Scientist: The target is a metal-sensitive transcriptional regulator from Methylobacterium: MIRRLGRIEGQVRGLRAMVEADRHCLDEIQQIRAMTAALREVGLLIIDQHVTEGLRLAARDQDREAVMADLLRVLRAAMAEAG

The starting design is a 94-residue minibinder: SEEELEELEREVREVIREIKEEGENPSVLRHARKAERIIIKVRRGEISPDEAIDILLKIMHSLVKELRRGSKVMRRIVRRLMRVIDRFMTYLSR

How does it sit?

Colleague: The structures here are computer models, and every binding outcome is a prediction from them, not a measurement. The binder's third helix lays Leu57, Met60, Val64 and Leu67 against a hydrophobic target face that includes Leu44, Ile47, Met68, Leu75 and Met79. Its fourth helix adds Met82, also on target Met79. Binder Asp54 and Asp86 form salt bridges with target Arg64 and Arg76.

Scientist: What happens with Met60Glu/Arg75Lys/Met89Val?

Colleague: It is predicted to bind worse, with no reliable pose. Binder Met60 rests on target Leu75 and Met79, so a charge there is plausibly costly, though the other edits may contribute.

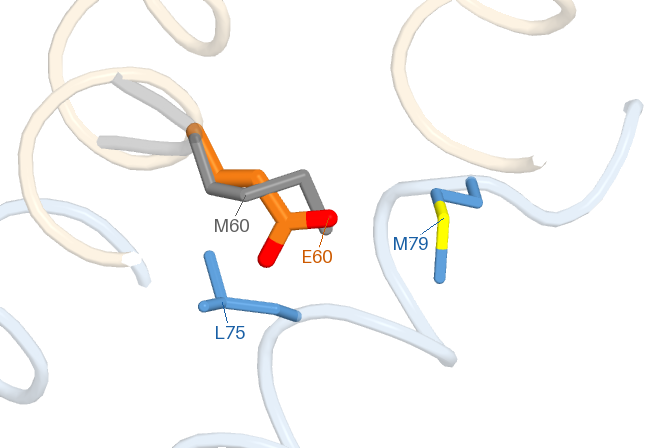
Met60Glu overlaid on the earlier pose near target Leu75 and Met79, with the old side chain gray, the new orange and target residues blue. Dashes in these pictures mark polar contacts in a single prediction; the description keeps to bonds found in a majority of the models.

Scientist: And Lys65Glu/Arg68Lys?

Colleague: Predicted binding is weaker, and the placement is uncertain. Binder Lys65 lies against target Asp48, which might repel a glutamate. Lysine at 68 keeps the positive charge that sits near target Arg4.

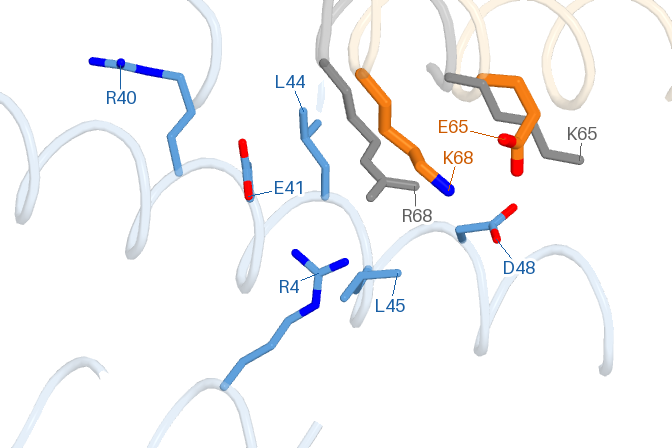
Lys65Glu and Arg68Lys near target Arg4, Leu44 and Asp48.

Scientist: What about Gly70Ala/Arg79Ala/Met82Phe?

Colleague: Predicted affinity increases, making this the best design so far. Where methionine meets only target Met79, Phe82 also reaches target Leu75 and Arg76, suggesting that the broad ring fills this patch more fully. Binder Leu57 also gains target Leu71 and Leu75. The alanines make little or no contact, but the credit can't be divided.

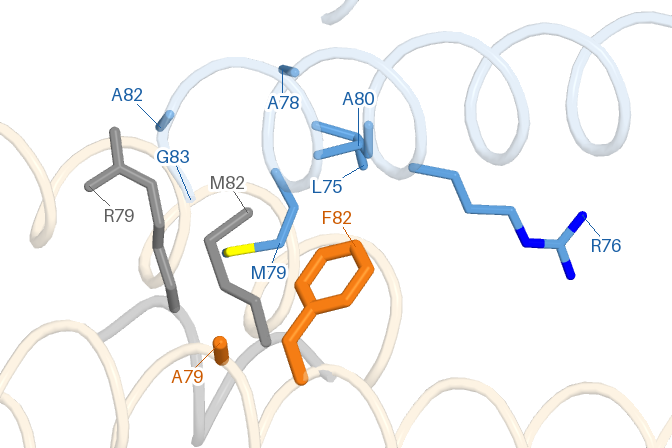
Met82Phe and Arg79Ala beside target Leu75, Arg76 and Met79.

Scientist: From that design, Leu67Phe/Phe82Leu?

Colleague: It is predicted to bind far worse, and no dependable pose emerges. Both binder positions touch target Met79. A ring may crowd position 67, while leucine may underfill 82.

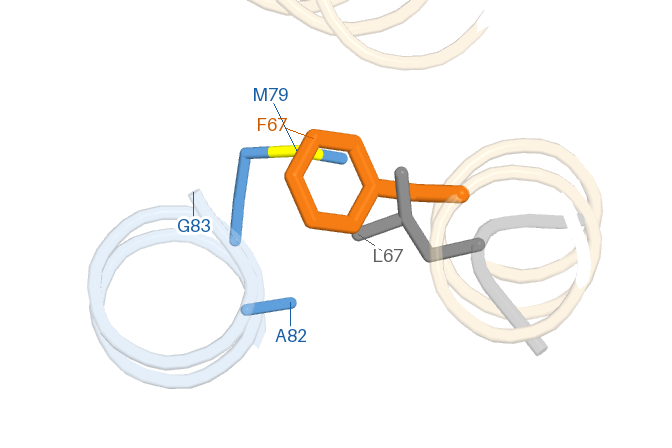
Leu67Phe overlaid on the earlier pose beside target Met79 and Ala82.

Scientist: How does Leu63Ile/Arg68Met fare?

Colleague: Predicted affinity decreases. Methionine keeps the contact with target Leu44 but loses arginine's salt bridge to target Glu41. Binder Arg69 picks up that partner, so the contacts don't fully explain the decline. Position 63 goes from grazing the target to no lasting contact.

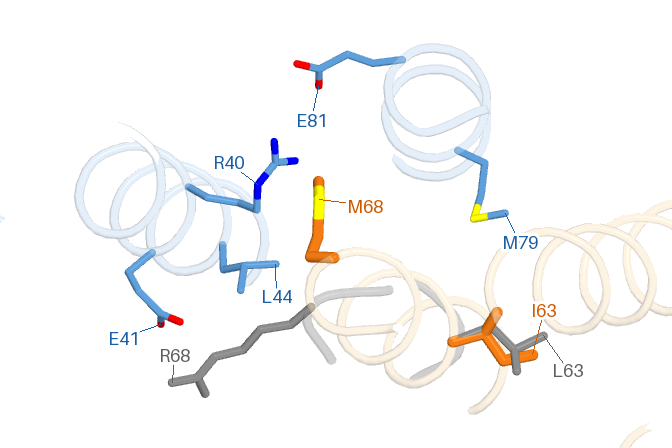
Arg68Met and Leu63Ile with target Arg40, Glu41, Leu44 and Met79.

Scientist: And His61Arg/Val64Ala/Arg68Leu?

Colleague: These are predicted to destabilize the complex greatly, leaving its pose unresolved. They replace a histidine that hydrogen-bonds to target Asp48, shrink a valine touching target Ala78, and remove the charge paired with target Glu41. Any could matter.

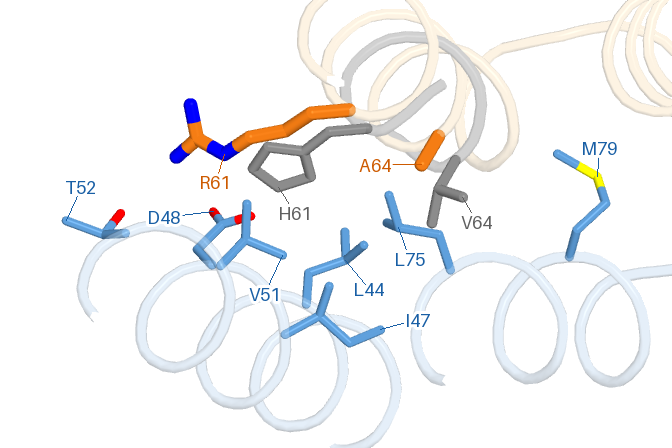
His61Arg and Val64Ala overlaid on the earlier pose near target Ile47, Asp48 and Val51.

Scientist: What does Ile53Glu/Arg75Gln do?

Colleague: The pair is predicted to stabilize the complex and becomes the best design so far. Isoleucine only brushes target Met68, whereas Glu53 forms a salt bridge with target Arg64, as binder Asp50 now does too. Gln75 makes no lasting contact, so the charge pairing is the likelier explanation.

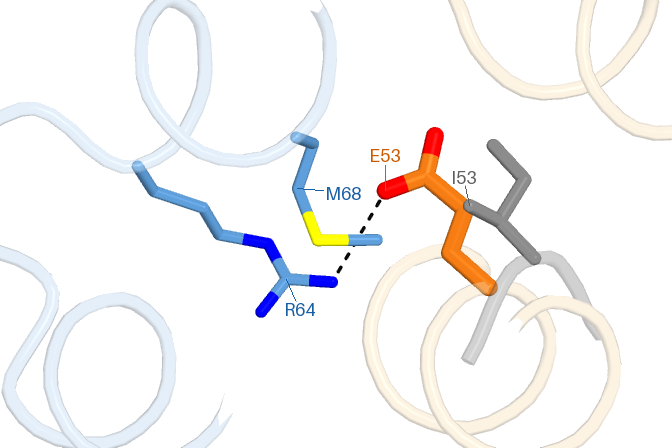
Ile53Glu beside target Arg64 and Met68.

Scientist: Building on that, Leu57Met/Lys58Leu/Phe82Tyr?

Colleague: Predicted binding is much weaker, which the contacts don't explain. All three side chains keep their packing partners, and Tyr82 adds hydrogen bonds to the backbone of target Leu75 and Arg76. Touching the same residues need not mean fitting them equally well.

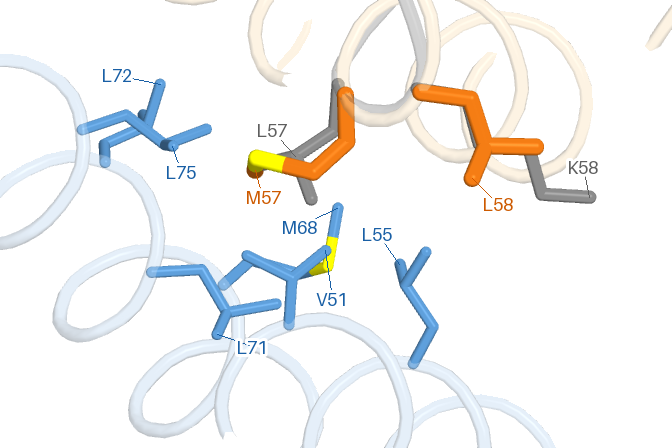
Leu57Met and Lys58Leu near target Leu55, Met68, Leu71, Leu72 and Leu75.

Scientist: What about Asp54Ile/Leu67Val/Arg69Lys?

Colleague: Predicted affinity is about unchanged, so the edits aren't kept. Position 54 trades its salt bridge with target Arg64 for packing on target Leu55, perhaps an even exchange. Valine keeps target Met79 but loses target Ala82, and position 69 stays clear of the interface.

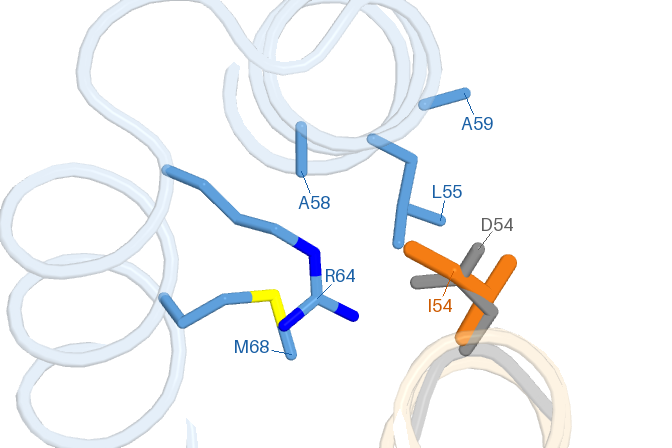
Asp54Ile near target Leu55 and Arg64.

Scientist: And Asp50Asn/Val78Met/Ala79Lys?

Colleague: This is predicted to bind better and is now the best design so far. Aspartate pairs with target Arg64 but also sits near the negative target Asp61. Neutral Asn50 still hydrogen-bonds to that arginine, presumably without the repulsion. Binder Lys79 packs against target Met79 and may help too, while Met78 only skims it.

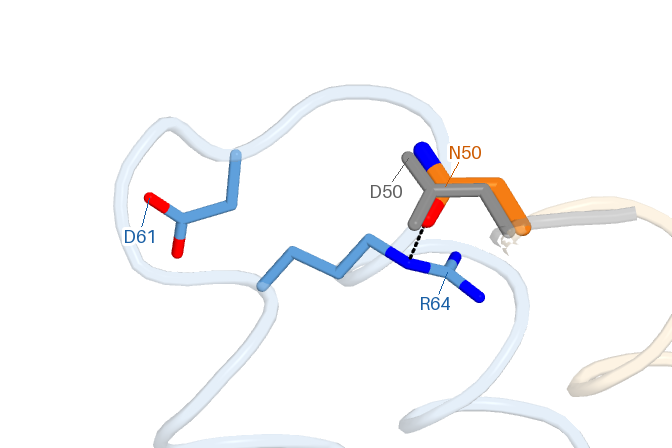
Asp50Asn beside target Asp61 and Arg64.

Scientist: With those in place, Leu57Asn/Arg68His/Gln75Lys?

Colleague: Predicted affinity decreases sharply, and no trustworthy pose remains. Binder Leu57 nestles among target Leu55, Met68, Leu71, Leu72 and Leu75. A polar amide would struggle to find hydrogen-bond partners there, making it the main suspect.

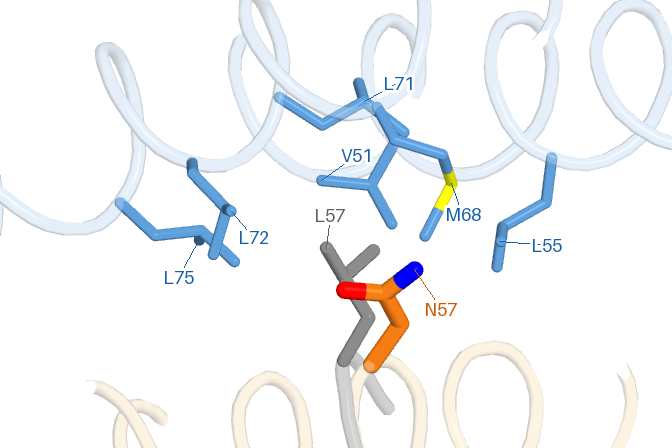
Leu57Asn overlaid on the earlier pose among target Leu55, Met68, Leu71, Leu72 and Leu75.

Scientist: How about Leu63Ile/Arg68Glu/Gln75Arg?

Colleague: Predicted binding stays about level, and the best design so far stands. Binder Arg68 now lies against the like-charged target Arg40. Glutamate turns that into a salt bridge, and Ile63 packs on target Met79, while position 75 stays out of contact. Why no net gain follows is unclear.

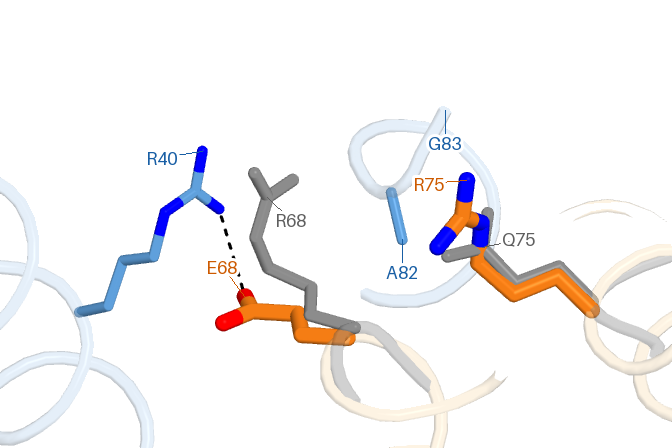
Arg68Glu and Gln75Arg with target Arg40 and Ala82.

Scientist: And Asn50Pro/His61Arg/Asp86Ser?

Colleague: The variant is predicted to bind worse. Proline gives up the side-chain hydrogen bond to target Arg64, and serine reduces the salt bridge with target Arg76 to a hydrogen bond. Arg61 gains a salt bridge with target Asp48 but loses target Leu75, as does binder Leu57. The new pairing apparently can't cover these losses.

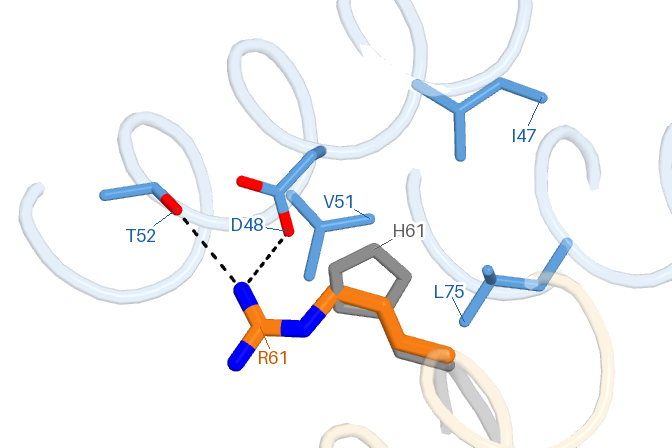
His61Arg near target Asp48, Val51, Thr52 and Leu75.

Scientist: What comes of Glu53Lys/Leu67Met/Phe82Tyr?

Colleague: They are predicted to destabilize the complex. Lys53 swaps target Arg64 for target Glu65 as its salt-bridge partner, and Met67 keeps leucine's contacts. Tyr82 again bonds to the target backbone but no longer packs on target Leu75. Its hydroxyl may suit this greasy patch poorly.

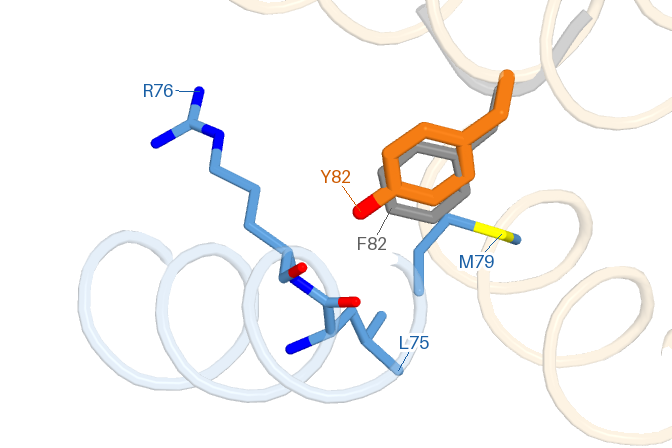
Phe82Tyr beside target Leu75, Arg76 and Met79.

Scientist: What about Asn50Glu/Phe82Leu/Met89Phe?

Colleague: Predicted binding is far weaker. Leu82 keeps only target Met79, losing target Leu75 and Arg76, which fits the idea that the ring's breadth matters. Glu50 loses asparagine's side-chain hydrogen bond to target Arg64, while Phe89 simply takes over the contact with target Leu72.

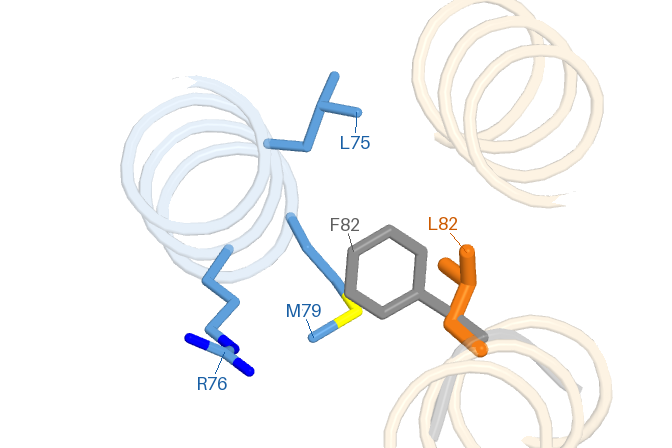
Phe82Leu beside target Leu75, Arg76 and Met79.

Scientist: And Leu63Phe/Phe82Ile?

Colleague: Predicted affinity decreases. Like leucine, Ile82 reaches only target Met79, and binder Lys79 loses its contact there. Phe63 finds no steady partner, so the reduced packing at 82 seems the likelier cause.

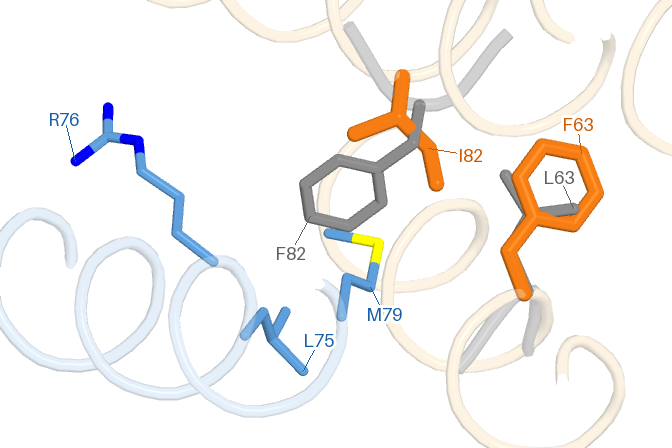
Phe82Ile and Leu63Phe with target Leu75, Arg76 and Met79.

Scientist: How does Leu67Asn/Arg68Leu/Met89Tyr do?

Colleague: It is predicted to bind worse. Leu68 adds target Leu44 and Tyr89 adds target Met68, but binder Leu57 loses target Leu72. Asn67 loses target Ala82 and sets a polar group against target Met79. Since valine also loses that alanine without a net penalty, polarity may matter more than size.

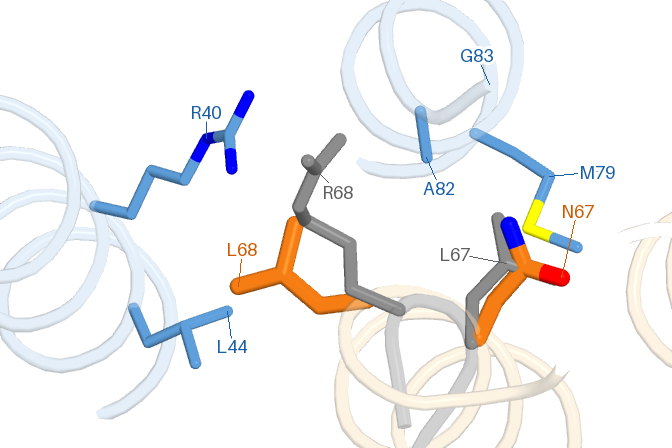
Arg68Leu and Leu67Asn near target Arg40, Leu44, Met79 and Ala82.

Scientist: And Asn50Leu/Leu63Lys/Asp86Tyr?

Colleague: Predicted binding is much weaker, with no credible pose. Leucine's side chain can't hydrogen-bond to target Arg64, and tyrosine can't form a salt bridge with target Arg76. Lys63 also puts a charge near target Met79, so the cause may be shared.

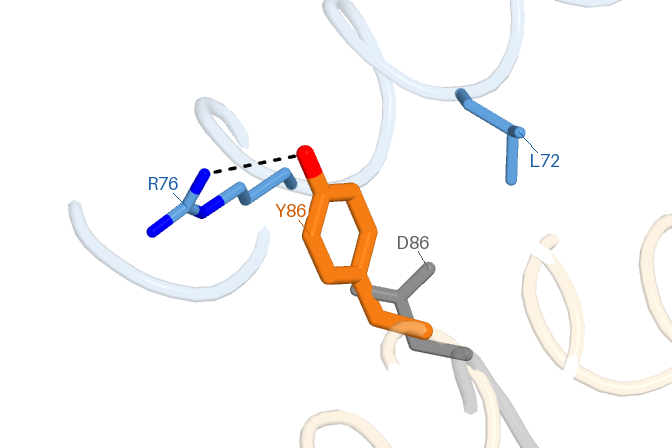
Asp86Tyr near target Leu72 and Arg76.

Scientist: Which design is best overall?

Colleague: The one carrying Asp50Asn/Ile53Glu/Gly70Ala/Arg75Gln/Val78Met/Arg79Lys/Met82Phe. It is predicted to bind far better than the start, with a confidently modelled interface. Its sequence is: SEEELEELEREVREVIREIKEEGENPSVLRHARKAERIIIKVRRGEISPNEAEDILLKIMHSLVKELRRASKVMQRIMKRLFRVIDRFMTYLSR

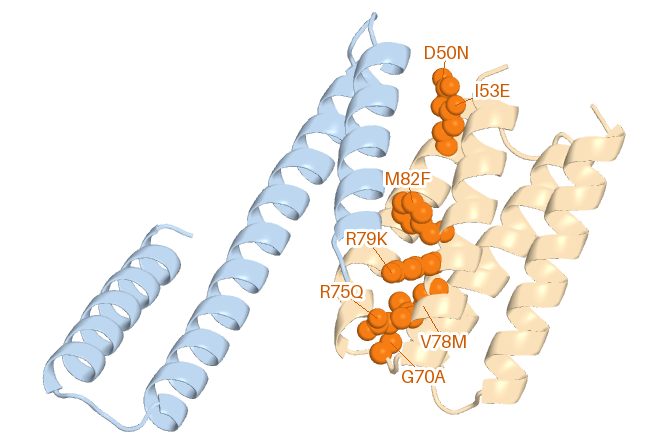
The final complex, with the target pale blue, the binder pale orange and side chains that differ from the start as orange spheres.

Scientist: So what does this target want from a binder?

Colleague: The predictions favor a hydrophobic center with polar partners at its edges, though no edit appears alone, so each preference is an inference. Binder Leu57 sits in the target's leucine-rich patch, and Phe82 spans target Leu75, Arg76 and Met79. Binder Met60, Val64, Leu67 and Met89 add nonpolar packing, with His61 against target Asp48 and Val51. At the edges, neutral Asn50 and acidic Glu53 and Asp54 engage target Arg64, although isoleucine seems tolerated at 54. Acidic Asp86 pairs with target Arg76.

The predictions disfavor polar or charged side chains at binder positions 57, 60 and 67, leucine, isoleucine or tyrosine at 82, and giving up the partners at 50 and 86. An extra salt bridge or hydrogen bond is no guarantee of stronger predicted binding, especially when it costs packing.